Engineer: The target is lipoate--protein ligase from unclassified Candidatus Bathyarchaeota.

Target sequence: MIGTSELKAQGGKLIRVECDVHERSNVVMRLIITGDFFLHPEEAIEELEGSLLMLRAEPEILTSHIQSFFAKEYTLVGAKPEDFVNAILNAISDAKAGKQ

Starting nanobody, numbered sequentially along the chain: QVQLQESGGGLVQPGGSLRLSCAASGSNFKKMAVGWYRQTPGNQRELVATITTLSITSYADSLKGRFTISRENAENTVYLQMNSLKPEDTAIYYCKYVLLPSRREVLEYWGQGTQVTVSS

Analyst: Every structure and binding outcome here is a computed prediction, not a measurement.

Engineer: The first round is p.Thr50Tyr + p.Thr52Trp + p.Lys96Tyr. Binder Thr50 and Lys96 touch target Met54, Thr50 also hydrogen-bonds to its backbone, and Thr52 rests on target Leu55. What happens?

Analyst: Predicted binding is sharply reduced, and no reliable complex emerges. The aromatic rings may crowd this target loop, though their effects can't be separated.

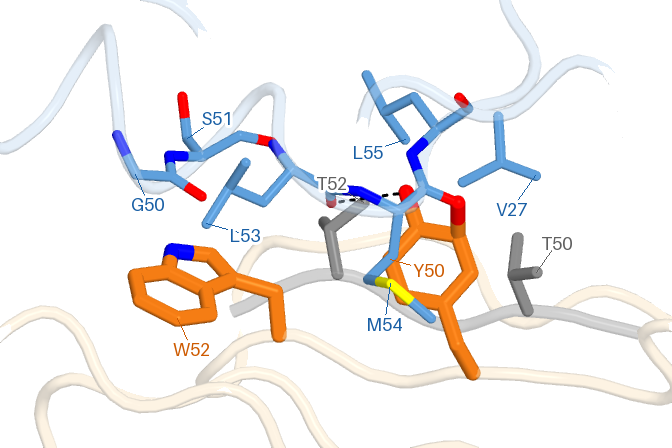
Binder edits p.Thr50Tyr + p.Thr52Trp near target Met54 and Leu55, with old side chains gray, new ones orange and target residues blue. In every panel, a dashed line is a polar contact in that particular model; the discussion ignores those that don't recur across predictions.

Engineer: What about p.Ala33Ile + p.Ser58Glu + p.Arg104Ala? Ala33 touches target Leu53 and Met54, and Ser58 touches target Arg56. Arg104 salt-bridges to the target's Glu18, contacts its Ile32 and sits near its like-charged Arg30.

Analyst: Again predicted binding is greatly reduced, with no dependable arrangement to inspect. Extra bulk at 33 or the shift toward negative charge could be responsible.

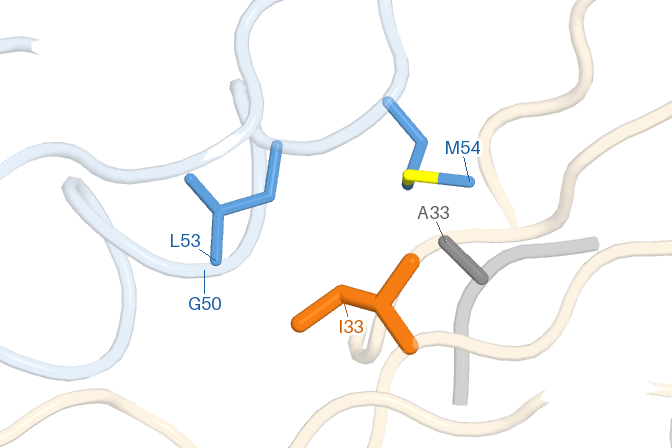
Binder edit p.Ala33Ile beside target Gly50, Leu53 and Met54.

Engineer: And p.Ala33Tyr + p.Ser58Asp, at those same contacts with target Leu53, Met54 and Arg56?

Analyst: This pair also leaves predicted binding much reduced and the binder's placement uncertain. Like the previous round, it enlarges 33 and makes 58 acidic, so both remain suspects.

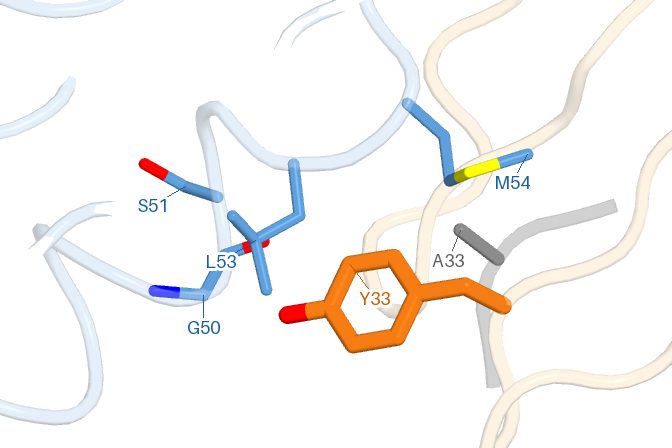
Binder edit p.Ala33Tyr with target Ser51, Leu53 and Met54.

Engineer: Next is p.Ala33Gly + p.Thr53His + p.Ile56Ala. Ala33 meets target Leu53 and Met54, Thr53 grazes target Gly50 and Ser51, and Ile56 lies against target Leu55.

Analyst: Predicted binding is reduced. His53 contacts target Gly50 and Ser51 and hydrogen-bonds to the former's backbone, but Gly33 and Ala56 scarcely reach their partners, and binder Arg103 leaves target Ile32. The lost hydrophobic packing probably outweighs the new bond.

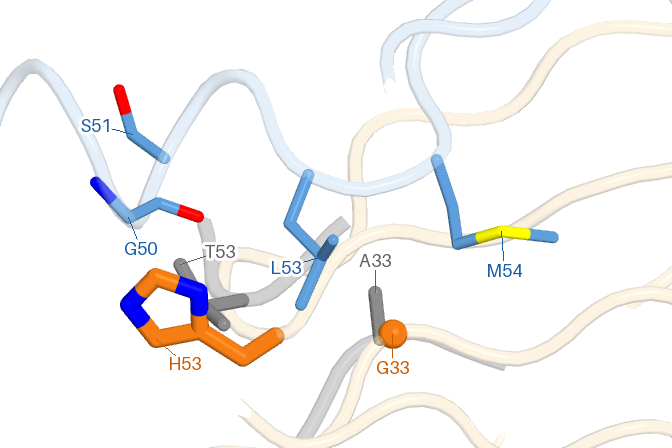
Binder edits p.Ala33Gly + p.Thr53His near target Gly50, Ser51, Leu53 and Met54.

Engineer: How does p.Gly35Thr fare? That CDR1 glycine only brushes target Met54.

Analyst: On its own it greatly reduces predicted binding. No trustworthy complex forms, which suggests there is no room here for a branched side chain.

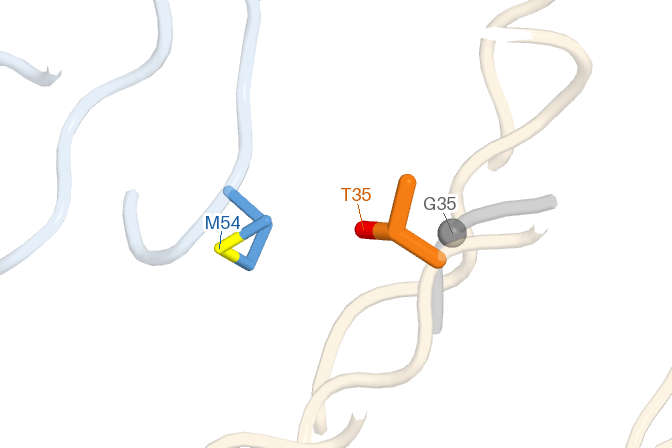
Binder edit p.Gly35Thr beside target Met54.

Engineer: What does p.Ser58Glu do alone, where serine touches target Arg56?

Analyst: It reduces predicted binding. Glu58 contacts target Arg56 and Ile61 without forming a salt bridge, while binder Arg104 loses its target contacts. An acid seems unwelcome despite the neighboring positive charge, though the contacts don't settle why.

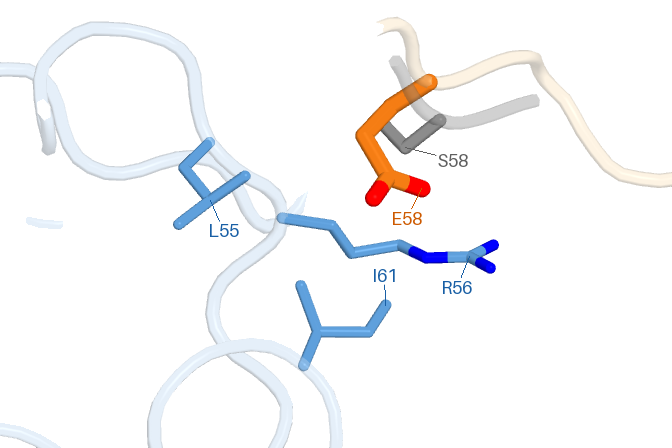
Binder edit p.Ser58Glu among target Leu55, Arg56 and Ile61.

Engineer: Then comes p.Leu54Ile + p.Ile56Val + p.Leu100Phe. The old residues touch target Ser51, Leu55 and Leu53, respectively.

Analyst: Predicted binding is strongly reduced. Ile54 shifts to target His65, Val56 hardly reaches target Leu55, and Phe100 spreads over target Glu49, Gly50 and Leu53. Binder Arg104 loses target Glu18 and Ile32. Looser CDR2 packing may contribute, but no edit is isolated.

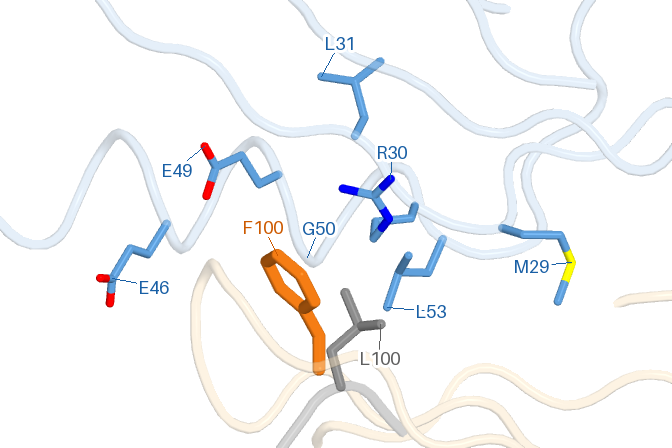
Binder edit p.Leu100Phe near target Glu49, Gly50 and Leu53.

Engineer: And p.Thr50Gly + p.Leu54Asn + p.Leu99Val? Thr50 hydrogen-bonds to the backbone of target Met54, Leu54 touches target Ser51, and Leu99 skims target Leu53.

Analyst: The result is heavily reduced predicted binding, without a credible bound structure. Glycine can supply neither threonine's hydroxyl nor its packing, which is one plausible cause.

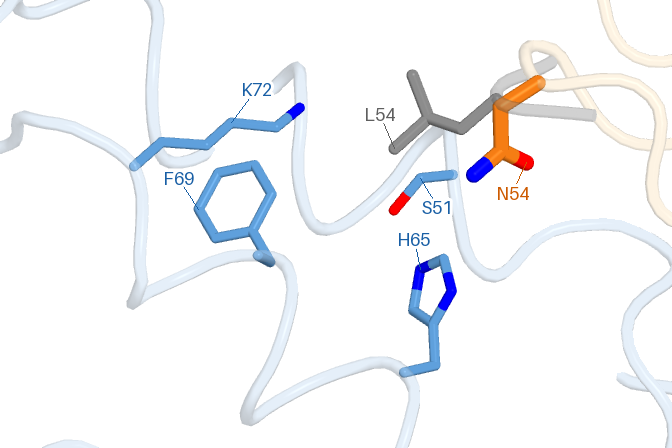
Binder edit p.Leu54Asn with target Ser51, His65, Phe69 and Lys72.

Engineer: Consider p.Tyr59Trp + p.Leu100Tyr + p.Arg103Leu. Tyr59's backbone hydrogen-bonds to target Arg56, and Leu100 touches target Leu53. Arg103 contacts the target's Ile32, hydrogen-bonds to its Ile33 backbone and salt-bridges to its Glu49.

Analyst: Here predicted binding is reduced. Trp59 keeps the backbone bond and Tyr100 covers target Glu49, Gly50 and Leu53, but Leu103 meets only target Glu46. Binder Val98 also loses target Leu53, and Arg104 its salt bridge. Removing Arg103's polar links is a likely cost.

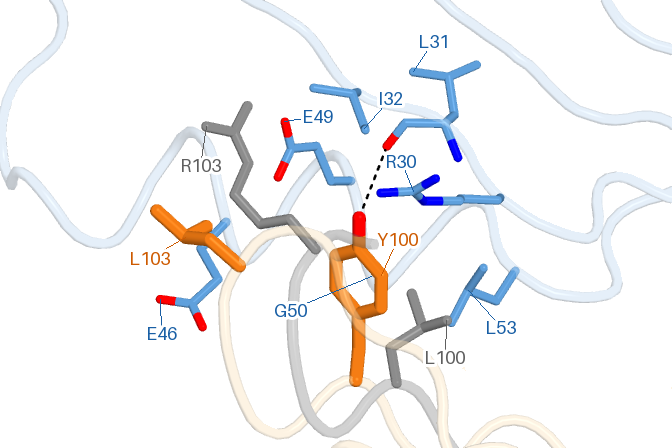
Binder edits p.Leu100Tyr + p.Arg103Leu near target Ile32, Glu46, Glu49 and Leu53.

Engineer: What of p.Thr52Arg, where threonine sits against target Leu55?

Analyst: Predicted binding is severely reduced, and the docking becomes unreliable. A long, charged side chain probably fits poorly against this hydrophobic stretch.

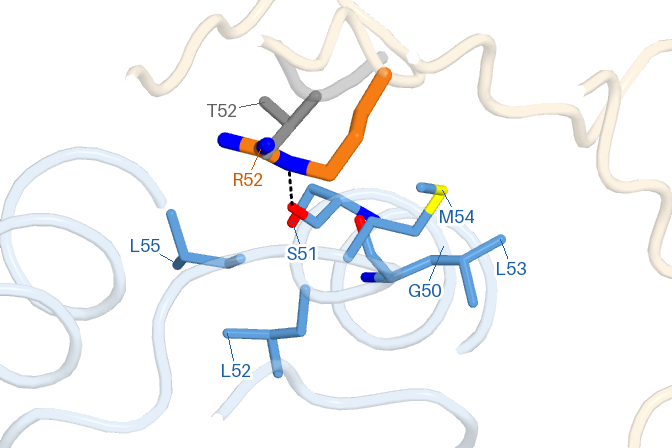
Binder edit p.Thr52Arg beside target Leu53, Met54 and Leu55.

Engineer: Now p.Ser58Trp + p.Val98Ile. Ser58 touches target Arg56, and Val98 nestles among target Met29, Leu53 and Met54.

Analyst: Predicted binding is essentially unchanged. Ile98 keeps valine's partners, Trp58 adds target Ser25, and binder Leu100 gains target Glu49. The binder's Tyr59 backbone bond and Arg104 salt bridge disappear, so gains and losses may cancel. Neither edit is kept.

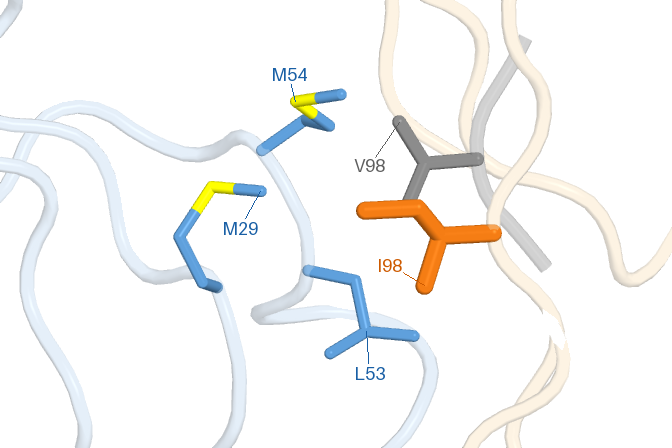
Binder edit p.Val98Ile among target Met29, Leu53 and Met54.

Engineer: How about p.Thr50Phe + p.Leu99Tyr + p.Arg103His? Thr50 holds target Met54, Leu99 grazes target Leu53, and Arg103 engages target Ile32, Ile33 and Glu49.

Analyst: Together they greatly reduce predicted binding, leaving no convincing complex. Phenylalanine lacks threonine's hydroxyl, and histidine lacks arginine's reach and steady charge, so either could be to blame.

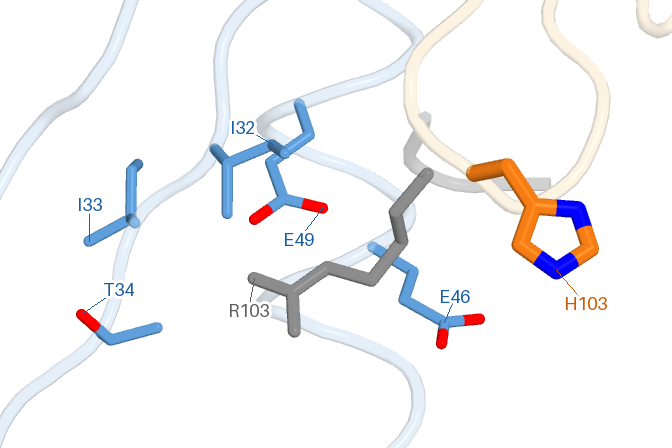
Binder edit p.Arg103His, overlaid on the parent's pose, near target Ile32, Ile33 and Glu49.

Engineer: And p.Tyr59Phe, at the residue whose backbone bonds to target Arg56?

Analyst: That leaves predicted binding about the same. Phe59 makes the same bond, so the tyrosine hydroxyl appears dispensable. The starting design remains the parent sequence.

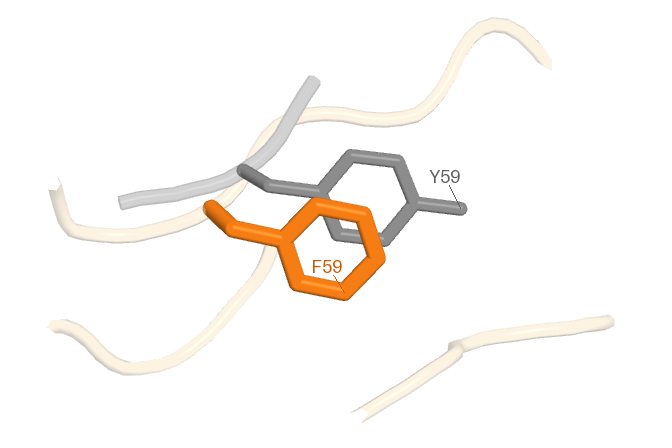
Binder edit p.Tyr59Phe, with no target residue close enough to draw.

Engineer: Next is p.Leu54Tyr + p.Leu99Tyr. Leu54 rests on target Ser51, and Leu99 only skims target Leu53.

Analyst: Predicted binding is improved, and this becomes the parent sequence. Tyr54 hydrogen-bonds to target Glu47 and Lys72 and lies against target Ser51, His65, Phe69 and Lys72. Tyr99 still makes scant contact. Binder Ile56 gains target His65, Arg103 loses target Ile32, and Arg104 parts from target Glu18 and Arg30. A ring tipped with a hydroxyl plausibly suits the mixed aromatic and charged patch facing binder position 54, although neither edit is tested alone.

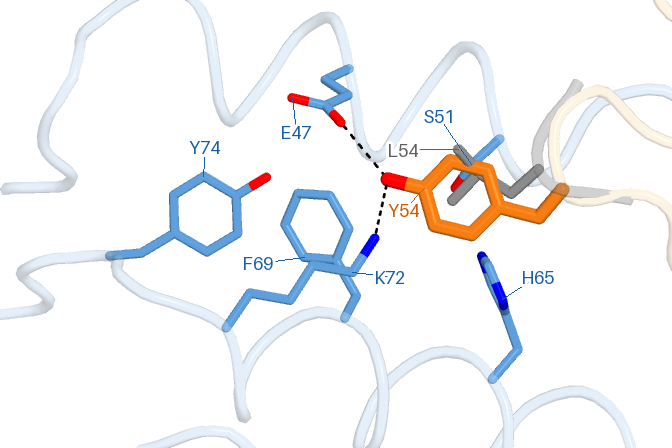
Binder edit p.Leu54Tyr among target Glu47, Ser51, His65, Phe69 and Lys72.

Engineer: What follows from p.Arg104Gly? In this parent sequence, Arg104 has no persistent target contact.

Analyst: It improves predicted binding and is carried forward. Gly104 just brushes target Ile32, while binder Arg103 gains target Ile45 and Leu100 loses target Leu53. Glycine's flexibility may let CDR3 settle more comfortably.

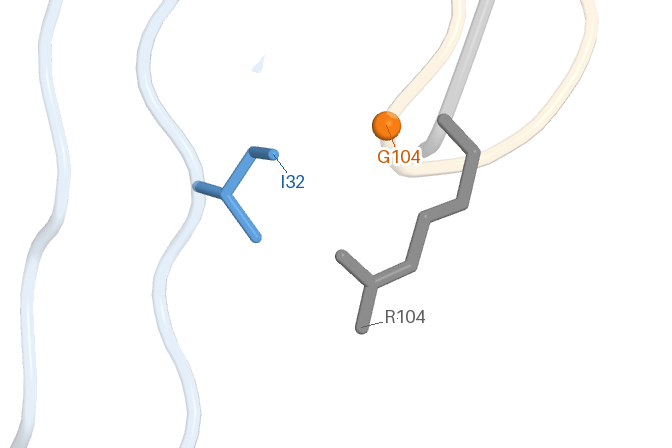
Binder edit p.Arg104Gly beside target Ile32.

Engineer: Then p.Val34Phe + p.Val98Trp + p.Arg103Tyr? Val34 grazes target Met54, and Val98 touches target Leu53 and Met54. Arg103 contacts target Ile45 and Glu46, with polar links to target Ile33 and Glu49.

Analyst: Predicted binding is drastically reduced, and the complex can't be placed reliably. Crowding around target Met54 and losing the arginine's salt bridge are both reasonable explanations.

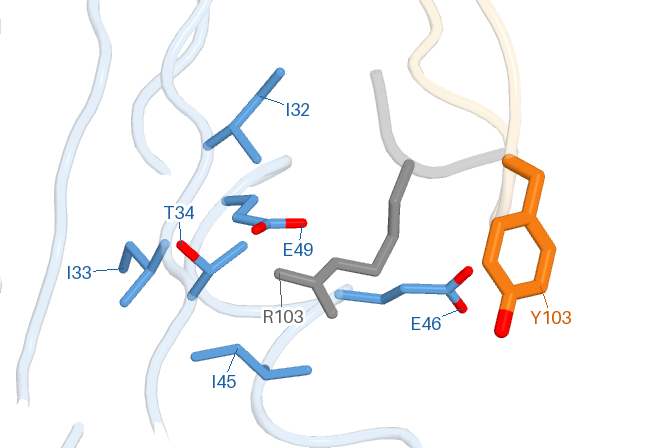
Binder edit p.Arg103Tyr, overlaid on the parent's pose, near target Ile33, Ile45, Glu46 and Glu49.

Engineer: What about p.Val98Leu + p.Pro101Ala + p.Glu105Leu? Val98 touches target Leu53 and Met54, while the other two have no lasting contact.

Analyst: This round gives improved predicted binding, and all three edits enter the parent sequence. Leu98 keeps those partners and reaches target Met29, while Ala101 and Leu105 still lack steady contacts. Binder Arg45 gains a backbone hydrogen bond to target Arg24, Ser58 meets target Arg56, and Leu100 meets target Glu46, though Leu47 loses target Val27. Leucine at 98 may fill the hydrophobic patch better, but the other edits could help by reshaping the loop.

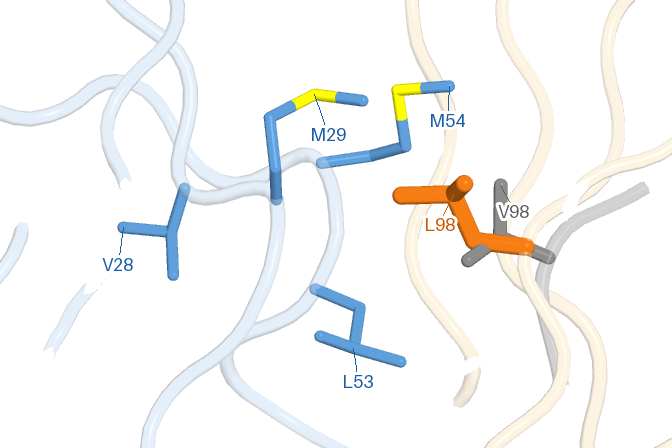
Binder edit p.Val98Leu among target Met29, Leu53 and Met54.

Engineer: And p.Ser58Tyr, with serine again touching target Arg56?

Analyst: Predicted binding is practically unchanged, so serine stays. Tyr58 also contacts target Arg56, while binder Tyr54 loses its packing against target Lys72. Position 58 seems to accept a ring without profiting from it.

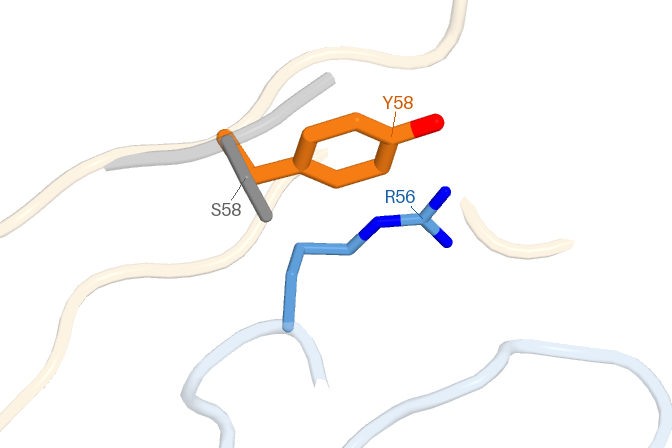
Binder edit p.Ser58Tyr beside target Arg56.

Engineer: How does p.Thr50Arg + p.Thr52Ser fare? Thr50 touches target Met54 and bonds to its backbone, and Thr52 contacts target Leu55.

Analyst: The pair sharply reduces predicted binding. Arg50 touches target Val27 and Met54 but lacks the hydrogen bond and approaches the like-charged target Arg56. Ser52 only skims target Ser51, Leu53 and Leu55, and binder Arg45, Ser58 and Lys96 lose contacts too. Repulsion and looser packing probably combine.

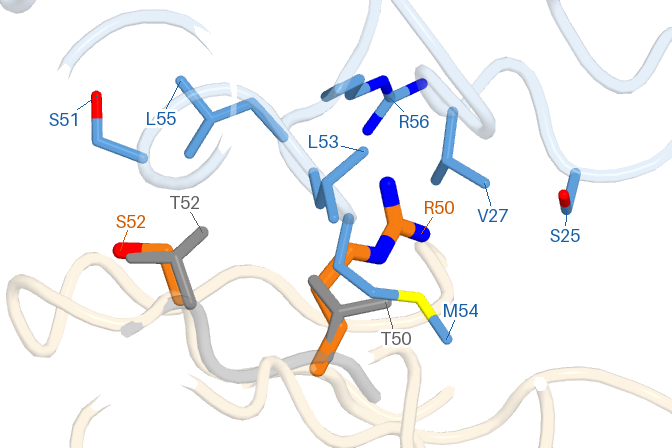
Binder edits p.Thr50Arg + p.Thr52Ser near target Val27, Met54, Leu55 and Arg56.

Engineer: Which design comes out best overall?

Analyst: The one carrying p.Leu54Tyr + p.Val98Leu + p.Leu99Tyr + p.Pro101Ala + p.Arg104Gly + p.Glu105Leu. Its predicted binding is greatly improved over the start, and its interface is modelled with confidence.

Final sequence: QVQLQESGGGLVQPGGSLRLSCAASGSNFKKMAVGWYRQTPGNQRELVATITTYSITSYADSLKGRFTISRENAENTVYLQMNSLKPEDTAIYYCKYLYLASRGLVLEYWGQGTQVTVSS

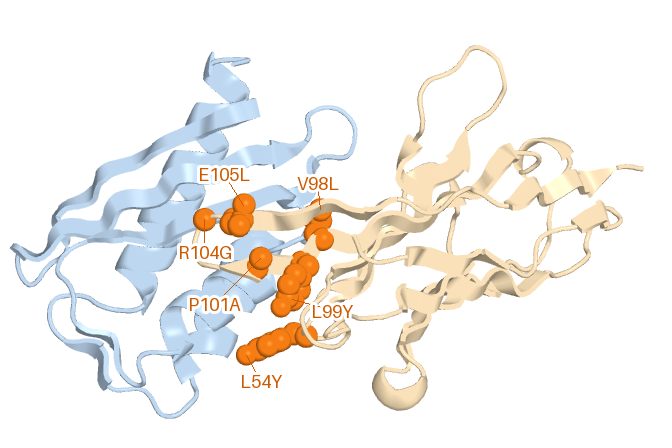
The whole final complex, with the target pale blue, the binder pale orange and side chains that differ from the start as orange spheres.

Engineer: So what does this target want from a binder?

Analyst: The predictions favor a close fit around target Leu53, Met54 and Leu55. The binder provides it with small Ala33 and Gly35, compact Thr50 and Thr52, and packing from Ile56 and Lys96, with Thr50's hydroxyl bonding to the target backbone. Binder position 98 suits a medium aliphatic side chain, with leucine in the best design.

Around that center, they favor designs with binder Tyr54 reaching target Glu47, His65, Phe69 and Lys72, and binder Arg103 linking target Glu49 with the Ile33 backbone. Glycine is preferred to arginine at binder position 104. Framework residues Gln44 and Arg45 hydrogen-bond to target Arg24, and binder position 59 holds target Arg56 through its backbone.

They disfavor threonine at binder position 35, arginine at 52 and glutamate at 58, each tested alone. Combined edits also warn, less specifically, against bulk at 33, large rings at 96 or 98, shortening Ile56, and replacing Thr50 or Arg103.